# Nanobody variants against a Chloroflexota calcineurin-like phosphoesterase

The target was a calcineurin-like phosphoesterase domain-containing protein from Chloroflexota.

Target sequence: MRIGFVSDIHGNFTALEAVLAEIKRQGIDQLICLGDTVSLGPQPAEALNSLREWNAVTIMGNHDQAILEPENSSQFEIADHLIPDLEWGRERLSKEDLDFIRSFASTHTIRFGNGIELLAFHGSPQSTTHLIQATTPPKALDEYFAGQTASVFIGGHSHIQLHRRHGKNLILNSGSVGNAFQYAFSPGNPPNLLPWAEYAILELNKDFLRADMRRVYFDTDRVVKLVKASGLPGADWWVRQYAKNS

Starting nanobody sequence: EVQLVESGGGLVKPGGSLRLSCAASGFTFSSRAMAWFRQAPGKEREFVSAINVNGYEVYADSVKGRFTISRDNAKNSLYLQMNSLRAEDTAVYYCAADRYFFNPRLPEYWDVWGQGTLVTVSS

Folding the sequences together gives this model.
Amino acid sequence: MRIGFVSDIHGNFTALEAVLAEIKRQGIDQLICLGDTVSLGPQPAEALNSLREWNAVTIMGNHDQAILEPENSSQFEIADHLIPDLEWGRERLSKEDLDFIRSFASTHTIRFGNGIELLAFHGSPQSTTHLIQATTPPKALDEYFAGQTASVFIGGHSHIQLHRRHGKNLILNSGSVGNAFQYAFSPGNPPNLLPWAEYAILELNKDFLRADMRRVYFDTDRVVKLVKASGLPGADWWVRQYAKNS
Amino acid sequence: EVQLVESGGGLVKPGGSLRLSCAASGFTFSSRAMAWFRQAPGKEREFVSAINVNGYEVYADSVKGRFTISRDNAKNSLYLQMNSLRAEDTAVYYCAADRYFFNPRLPEYWDVWGQGTLVTVSS
């Protein structure tokens, strides 16, 4: 069974399109989106429609919650300075688009014929806002995964790819399609973006598990052109991220 | 062997209700988009309703508000609850499955088909 994982698209359809082209060439049985689909970037409706067309299992991220309930953005740990960008993106979504976001699952479980169980989430199985990184203490991992029967865990939210063994468990992060971070997020330090899209492919059967952390390059000049024409409040930030790479 | 088997068809009076079922086997049901199509005598096969893996539902305008699509992944089953039936709903109803959801209203975008179940709405 081959499963494609995309996450943290953040309205960057140009990046998502490049990832999906690669996934189509690889062939997959299922596509899973780990959340944060539409906010911040210039192409919210396009990103969402593509997930719908690809029949992706979609998991609720904290930015997806905030798109549905912008008045509760602080509850979802959305920085105040991002609210104008989030509202800009929401205004470009139809009622049908918002209904689709409401359908997103909190988690998703896959059981394999060999008894292996995979659990997919955004932050952790308990919260969209939990941040799991390479440096997360082992005790915090024990708390985040308490009561879970899965042995393979895959999430997003951190915008950094992760392959970490914790006891007998495999903890993965597919990275960010639209907003790959140069360094791990820390409060008070705005992230810088890398000029590529990140995703993962897992292949699992009775004999093996393969986890393949991947990147693909996309047309960053197109993103710069789109944000400049868009009226997106965060347009200048996007330009600064990719203009160095032209 | 990949199979879709429809059941629950029959004769019903106008204004009545009927529930169709589609049992799936030979593929991972929970990873597939599912649909209902119908074909009336002398007509082309037409879209009725579809549901993706997230439970996102699409309906033909002619059935909105009267028909409800649903899926039960634990039972590998698709359902169509048909209420307020009309004579124009008389058709063979087909279950379909696909990996994707690109153009759910078009029959050519569906890979796997059942053999159909007859629904007759008659006074």

All complexes were modeled, and the binding outcomes drawn from them were predictions rather than measurements.

## Trial 1: Gly55 to Asp, Tyr56 to Arg

The starting nanobody, the first template, received aspartate in place of Gly55 and arginine in place of Tyr56, both in CDR2 (numbering is sequential along each chain). Gly55 had no steady target contact, while Tyr56 lay against the target's helical Arg52, Glu96 and Phe100 and hydrogen-bonded to Glu96.

The pair was predicted to weaken binding greatly. No reliable binding pose emerged, plausibly because arginine could not reproduce the ring's packing, though replacing glycine may also have strained the loop.

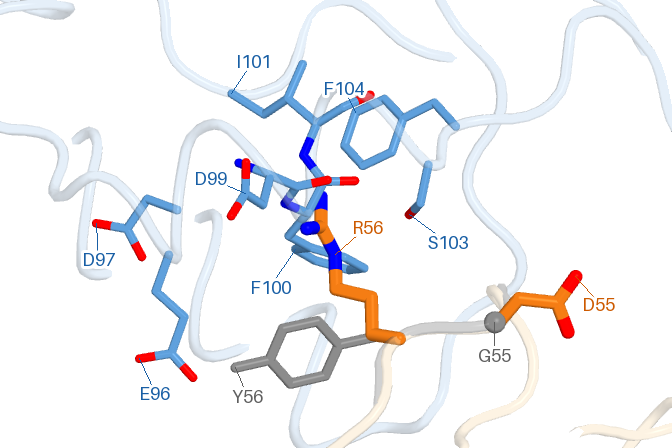
Arg56 and Asp55 overlaid on the template's pose near target Glu96, Asp99 and Phe100, with old side chains gray, new ones orange and target residues blue. The close-ups each come from a single predicted structure, whose polar contacts are dashed; a bond that most other predictions lack is treated as absent in the text.

## Trial 2: Arg32 to Asn, Arg99 to Tyr

This trial put asparagine in place of Arg32 in CDR1 and tyrosine in place of Arg99 in CDR3. Arg32 only grazed target Asp29 and Asn55. Arg99 hydrogen-bonded through its side chain to the backbone of target Ile28, and through its backbone to target Asn55.

A large predicted loss followed, and the nanobody's placement became uncertain. Tyrosine probably could not mimic arginine's long, flexible hydrogen-bond donor.

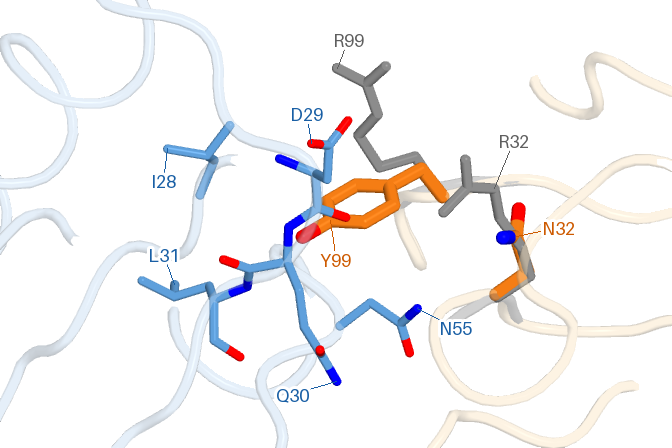
Tyr99 and Asn32 overlaid on the template's pose near target Ile28, Asp29 and Asn55.

## Trial 3: Ser31 to Ile, Phe102 to Val

The changes were isoleucine in place of Ser31 in CDR1 and valine in place of Phe102 in CDR3. Ser31 touched Gln30 on a target strand. Phe102 rested on target Glu53 and Trp54 and shared a backbone hydrogen bond with Glu53.

Predicted affinity increased greatly, and this variant became the template. Ile31 packed against target Asp29 and Gln30, and its backbone hydrogen-bonded to target Asn55, while Val102 kept only the Glu53 packing. Elsewhere, binder Tyr56 left target Arg52 and gained Asp99 and Ser103, and binder Asn54 lost contacts with target Ala56 and Phe100. Isoleucine's branched bulk may have seated CDR1 better, but neither change was tested alone.

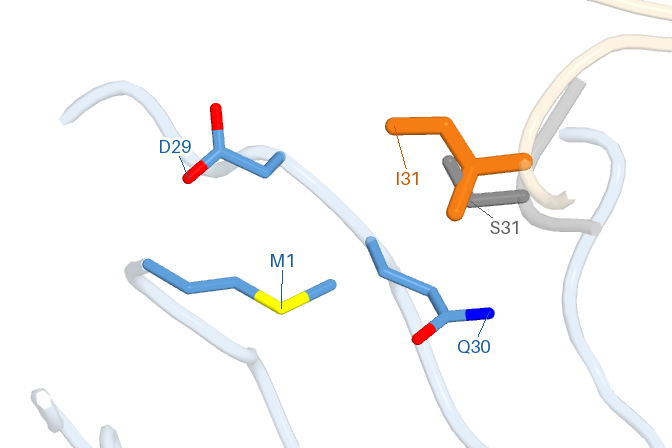
Isoleucine in place of Ser31, with target Met1, Asp29 and Gln30.

## Trial 4: Ile31 to Leu, Val102 to Tyr

Next came leucine in place of Ile31, which engaged target Asp29, Gln30 and Asn55, and tyrosine in place of Val102, which touched target Glu53.

The variant ranked lower and was set aside. Leu31 touched target Met1 and Gln30 but lacked the Asp29 contact and the Asn55 hydrogen bond. Tyr102 still met target Glu53, and binder Tyr56 regained target Arg52. Since leucine and isoleucine differ only in branching, shape may have mattered at position 31, though a ring at 102 could also have been costly.

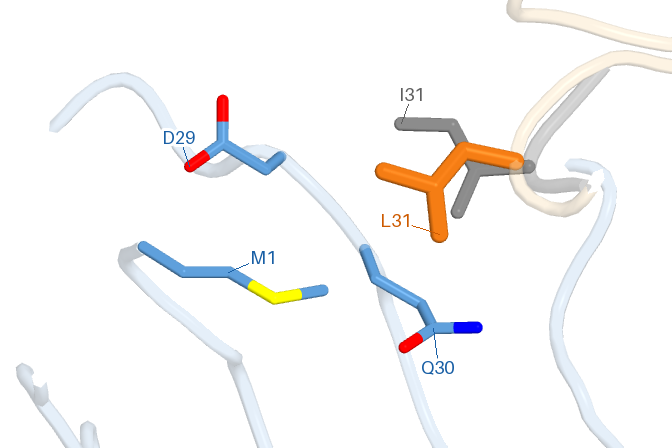
Leucine in place of Ile31, with target Met1, Asp29 and Gln30.

## Trial 5: Val53 to Leu, Phe101 to Arg

The template received leucine in place of Val53 in CDR2 and arginine in place of Phe101 in CDR3. Val53 sat against the target's loop residues Asn55 and Val57, with a backbone hydrogen bond to Asn55. Phe101 covered target Arg52, Glu53 and Asn55 and bonded backbone to backbone with Glu53.

The combination was computed to be highly unfavorable, with no dependable pose. Leucine may have crowded the loop, and arginine probably substituted poorly for a flat, nonpolar ring.

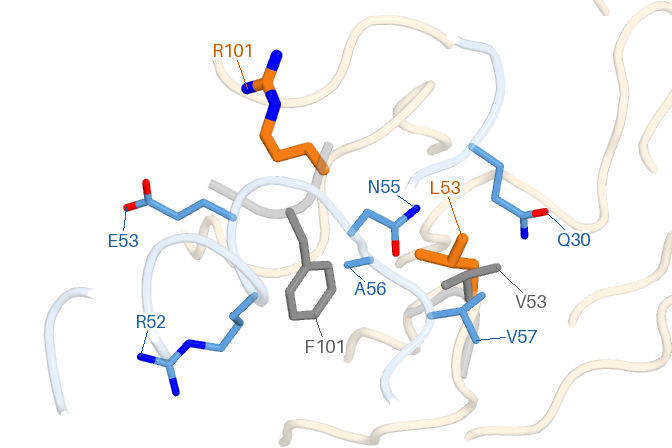
Arg101 and Leu53 overlaid on the template's pose near target Arg52, Glu53, Asn55 and Val57.

## Trial 6: Val58 to Arg, Arg99 to Ala

This variant carried arginine in place of Val58 in CDR2 and alanine in place of Arg99. Val58 had no consistent target partner, whereas Arg99 bridged target Ile28 and Asn55.

It ranked far lower and could not be placed reliably. Alanine has no side-chain donor for the Ile28 backbone, a likely cause, although an indirect effect from position 58 remained possible.

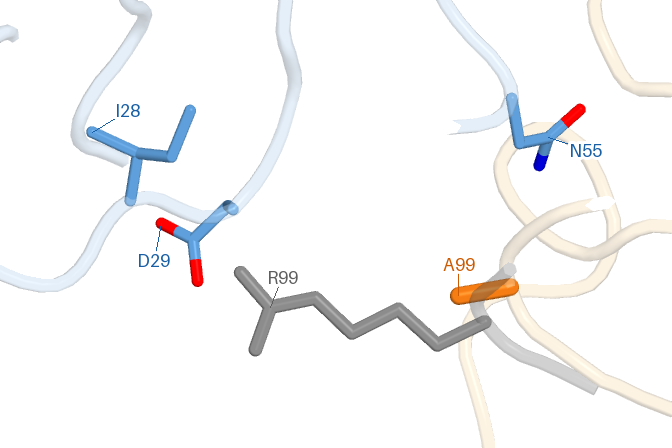
Alanine in place of Arg99, overlaid on the template's pose near target Ile28, Asp29 and Asn55.

## Trial 7: Ile31 to Thr, Tyr56 to Arg

Threonine in place of Ile31 was paired with arginine in place of Tyr56. Ile31 contacted target Asp29, Gln30 and Asn55, and Tyr56 lay along the target helix at Asp99, Phe100 and Ser103.

Predicted affinity decreased sharply, leaving no clear pose. Threonine kept the branching but offered less nonpolar surface. As in trial 1, nearby acidic target residues apparently did not make arginine an adequate replacement for the ring.

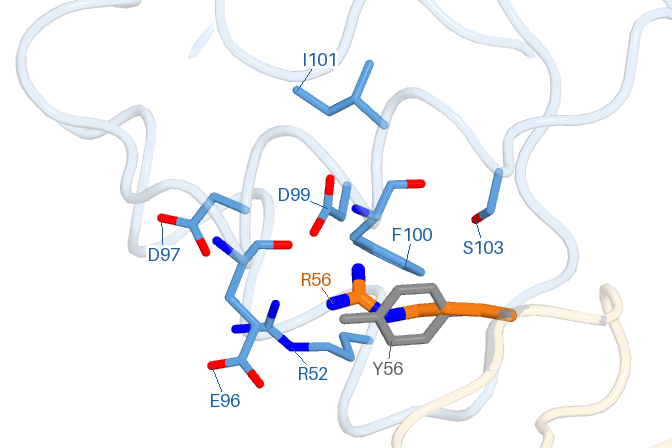
Arginine in place of Tyr56, overlaid on the template's pose near target Glu96, Asp99, Phe100 and Ser103.

## Trial 8: Val53 to Gln, Arg99 to Lys

The changes were glutamine in place of Val53, which touched target Asn55 and Val57, and lysine in place of Arg99, which bonded to target Ile28 and Asn55.

The predicted loss was large and the pose uncertain. Glutamine brought a longer, polar group to a compact contact. Lysine preserved the positive charge but may have lacked arginine's reach and hydrogen-bonding geometry.

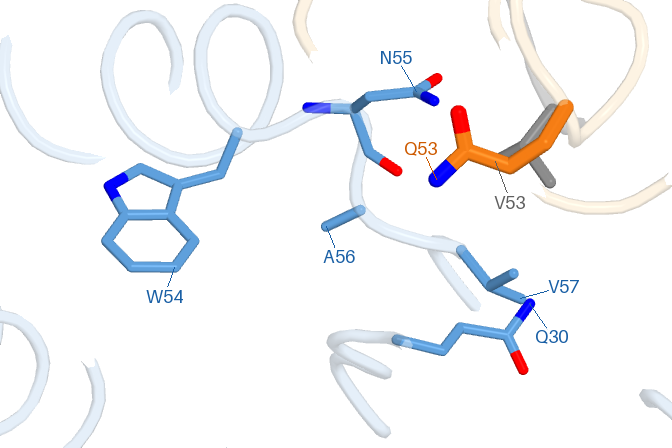
Glutamine in place of Val53, overlaid on the template's pose near target Asn55, Ala56 and Val57.

## Trial 9: Tyr100 to Leu, Phe101 to Gln

CDR3 received leucine in place of Tyr100 and glutamine in place of Phe101. Tyr100 leaned on target Trp54, and Phe101 on target Arg52, Glu53 and Asn55.

These changes were predicted to weaken binding severely, and no trustworthy complex resulted. Removing both rings probably stripped away the broad surface covering the end of this target helix.

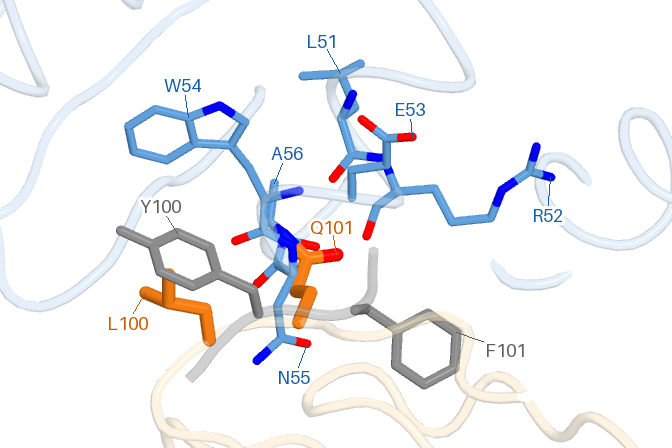
Gln101 and Leu100 overlaid on the template's pose near target Arg52, Glu53, Trp54 and Asn55.

## Trial 10: Asn103 to Lys, Leu106 to Glu

CDR3 received lysine in place of Asn103 and glutamate in place of Leu106. Neither original residue contacted the target steadily.

The result was a predicted gain, and this variant became the template. The new residues made no steady target contacts either, so contacts did not explain the gain. An effect on the loop's own conformation was one possibility.

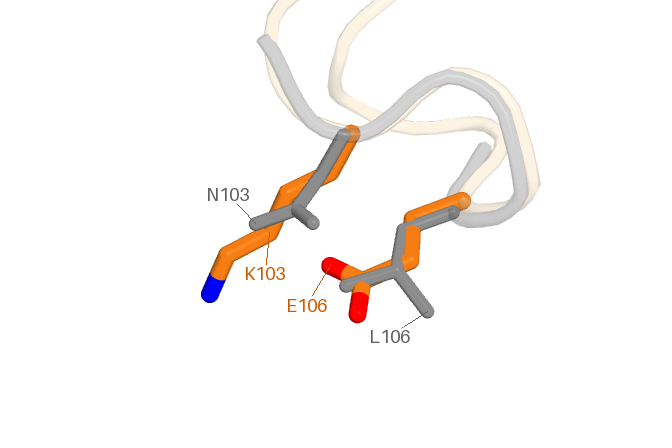
Lysine in place of Asn103 and glutamate in place of Leu106, with no target residue near enough to draw.

## Trial 11: Asn54 to Leu, Phe101 to Pro

This trial put leucine in place of Asn54 in CDR2 and proline in place of Phe101. Asn54 touched target Val57 and hydrogen-bonded to both the backbone and side chain of target Thr58. In this template, Phe101 lay against target Arg52 and Asn55 and kept its backbone bond to Glu53.

The variant ranked far lower, without a reliable pose. Leucine's side chain cannot hydrogen-bond, and proline removes the aromatic ring while constraining the backbone, so either change could have been responsible.

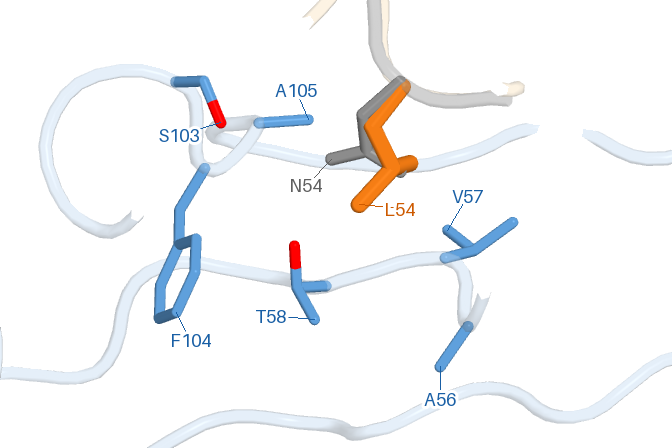
Leucine in place of Asn54, overlaid on the template's pose near target Val57 and Thr58.

## Trial 12: Tyr56 to Ala, Val102 to Asn

Alanine in place of Tyr56 came with asparagine in place of Val102. Tyr56 covered target Asp99, Phe100 and Ser103, while Val102 met target Glu53.

Predicted affinity decreased greatly, and the interface was poorly defined. Alanine was probably too short to reach the helix; asparagine's share of the loss could not be separated.

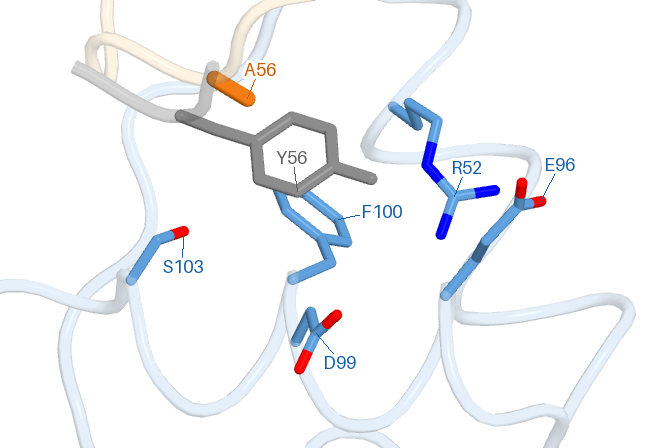
Alanine in place of Tyr56, with target Asp99, Phe100 and Ser103.

## Trial 13: Asn54 to Ile, Val102 to Leu

The template received isoleucine in place of Asn54, the partner of target Val57 and Thr58, and leucine in place of Val102, beside target Glu53.

This pair was computed to be strongly unfavorable and gave no convincing pose. As in trial 11, nonpolar bulk at position 54 seemed a poor exchange for the Thr58 hydrogen bonds, though the larger Leu102 may have contributed.

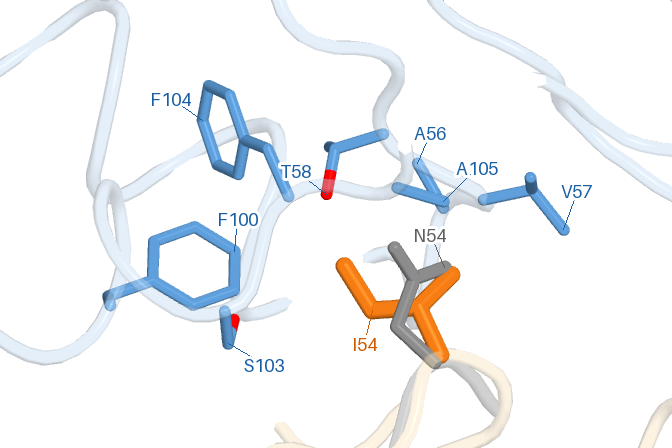
Isoleucine in place of Asn54, overlaid on the template's pose near target Val57, Thr58 and Phe104.

## Trial 14: Val53 to Tyr, Tyr100 to Ser

This variant carried tyrosine in place of Val53 and serine in place of Tyr100. Val53 sat on target Asn55 and Val57, and Tyr100 on target Trp54.

A large predicted loss resulted, with the placement unresolved. Tyrosine may have overfilled valine's space, while serine offered little surface to the tryptophan.

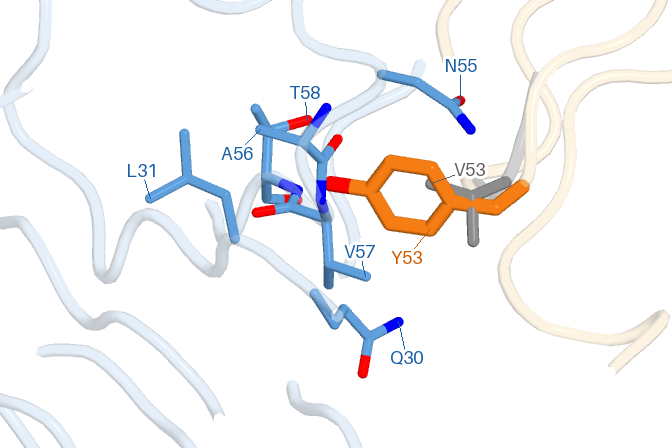
Tyrosine in place of Val53, overlaid on the template's pose near target Gln30, Asn55 and Val57.

## Trial 15: Asn54 to Thr, Tyr56 to His

CDR2 received threonine in place of Asn54, which bonded to target Thr58, and histidine in place of Tyr56, which touched target Asp99, Phe100 and Ser103.

The variant ranked far lower and had no dependable pose. Keeping one residue polar and the other aromatic was apparently insufficient: threonine lacks asparagine's amide, and histidine has a smaller, more polar ring than tyrosine.

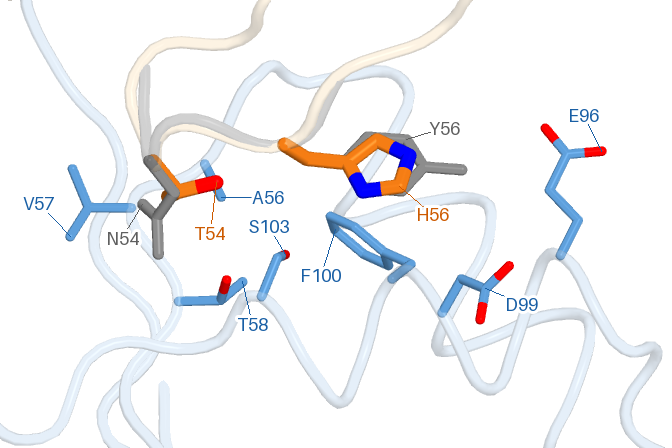
Thr54 and His56 overlaid on the template's pose near target Thr58, Asp99, Phe100 and Ser103.

## Trial 16: Asn52 to Glu, Tyr56 to Gln

The CDR2 changes were glutamate in place of Asn52 and glutamine in place of Tyr56. Asn52 only brushed target Asn55 and Phe100, while Tyr56 rested on the helix around Phe100.

They were predicted to weaken binding greatly, leaving the pose in doubt. Loss of tyrosine's packing again offered a likely reason, and glutamate may have added a poorly accommodated charge.

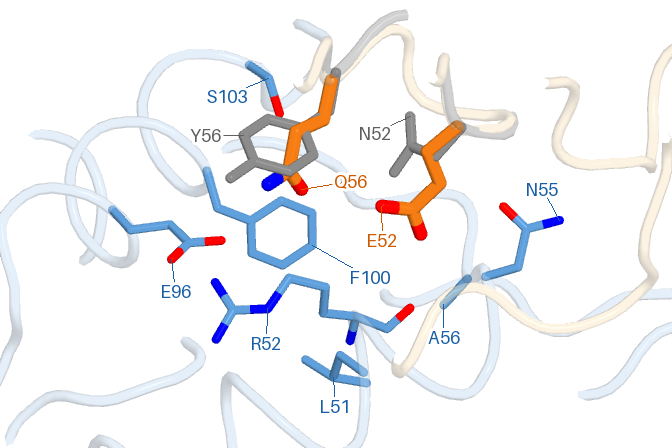
Gln56 and Glu52 overlaid on the template's pose near target Arg52, Asn55 and Phe100.

## Trial 17: Val53 to Tyr, Phe101 to Lys

Tyrosine in place of Val53 was combined with lysine in place of Phe101. Both original residues touched target Asn55, with Val53 also meeting target Val57 and Phe101 engaging target Arg52 and Glu53.

Predicted affinity decreased steeply, and no reliable complex emerged. Crowding at position 53 and loss of the ring at 101 were both plausible causes, echoing trial 5.

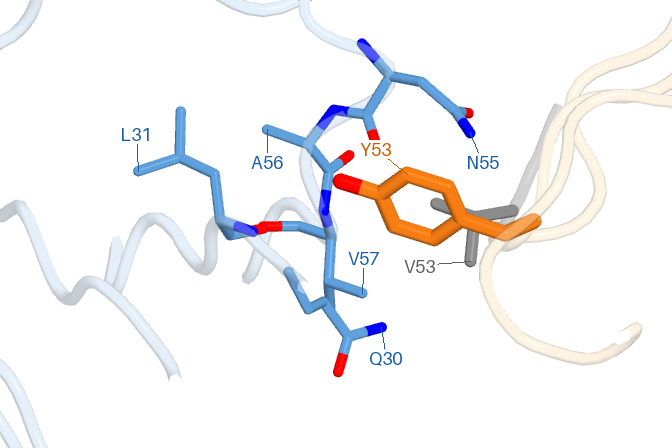
Tyrosine in place of Val53, overlaid on the template's pose near target Asn55, Ala56 and Val57.

## The resulting design

The trial 10 variant was the best overall, ranking far higher than the start, with a confidently modeled interface. It carried isoleucine in place of Ser31, valine in place of Phe102, lysine in place of Asn103 and glutamate in place of Leu106.

Final sequence: EVQLVESGGGLVKPGGSLRLSCAASGFTFSIRAMAWFRQAPGKEREFVSAINVNGYEVYADSVKGRFTISRDNAKNSLYLQMNSLRAEDTAVYYCAADRYFVKPREPEYWDVWGQGTLVTVSS

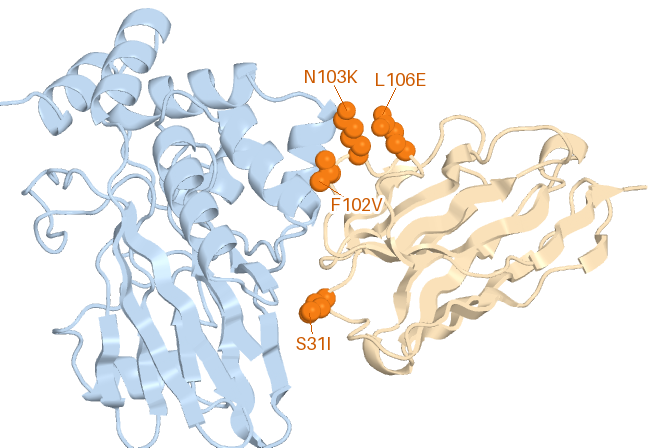
The whole final complex, with the target pale blue, the binder pale orange and side chains differing from the start as orange spheres.

## What this target wants from a binder

The predictions favored a binder gathered around target Asn55, which hydrogen-bonded to the backbones of binder Ile31, Val53 and Arg99. Because every trial combined two changes, the preferences at individual positions remained inferences.

In CDR1, they favored isoleucine at 31 against target Asp29 and Gln30. In CDR2, they favored a compact valine at 53 beside target Val57, asparagine's amide at 54 for target Thr58, and tyrosine at 56 along the helix bearing target Phe100. In CDR3, they favored arginine at 99 reaching the target's Ile28 backbone, with aromatic rings at 100 and 101 covering target Arg52 through Asn55. Valine at 102 and the charged pair at 103 and 106 accompanied predicted gains, making that stretch a reasonable place for further variation.

The predictions argued against enlarging Val53, making position 54 nonpolar, or trading the rings at 56, 100 and 101 for small or flexible side chains. Even close substitutes, such as leucine at 31, threonine at 54, histidine at 56 and lysine at 99, appeared only in lower-ranked variants.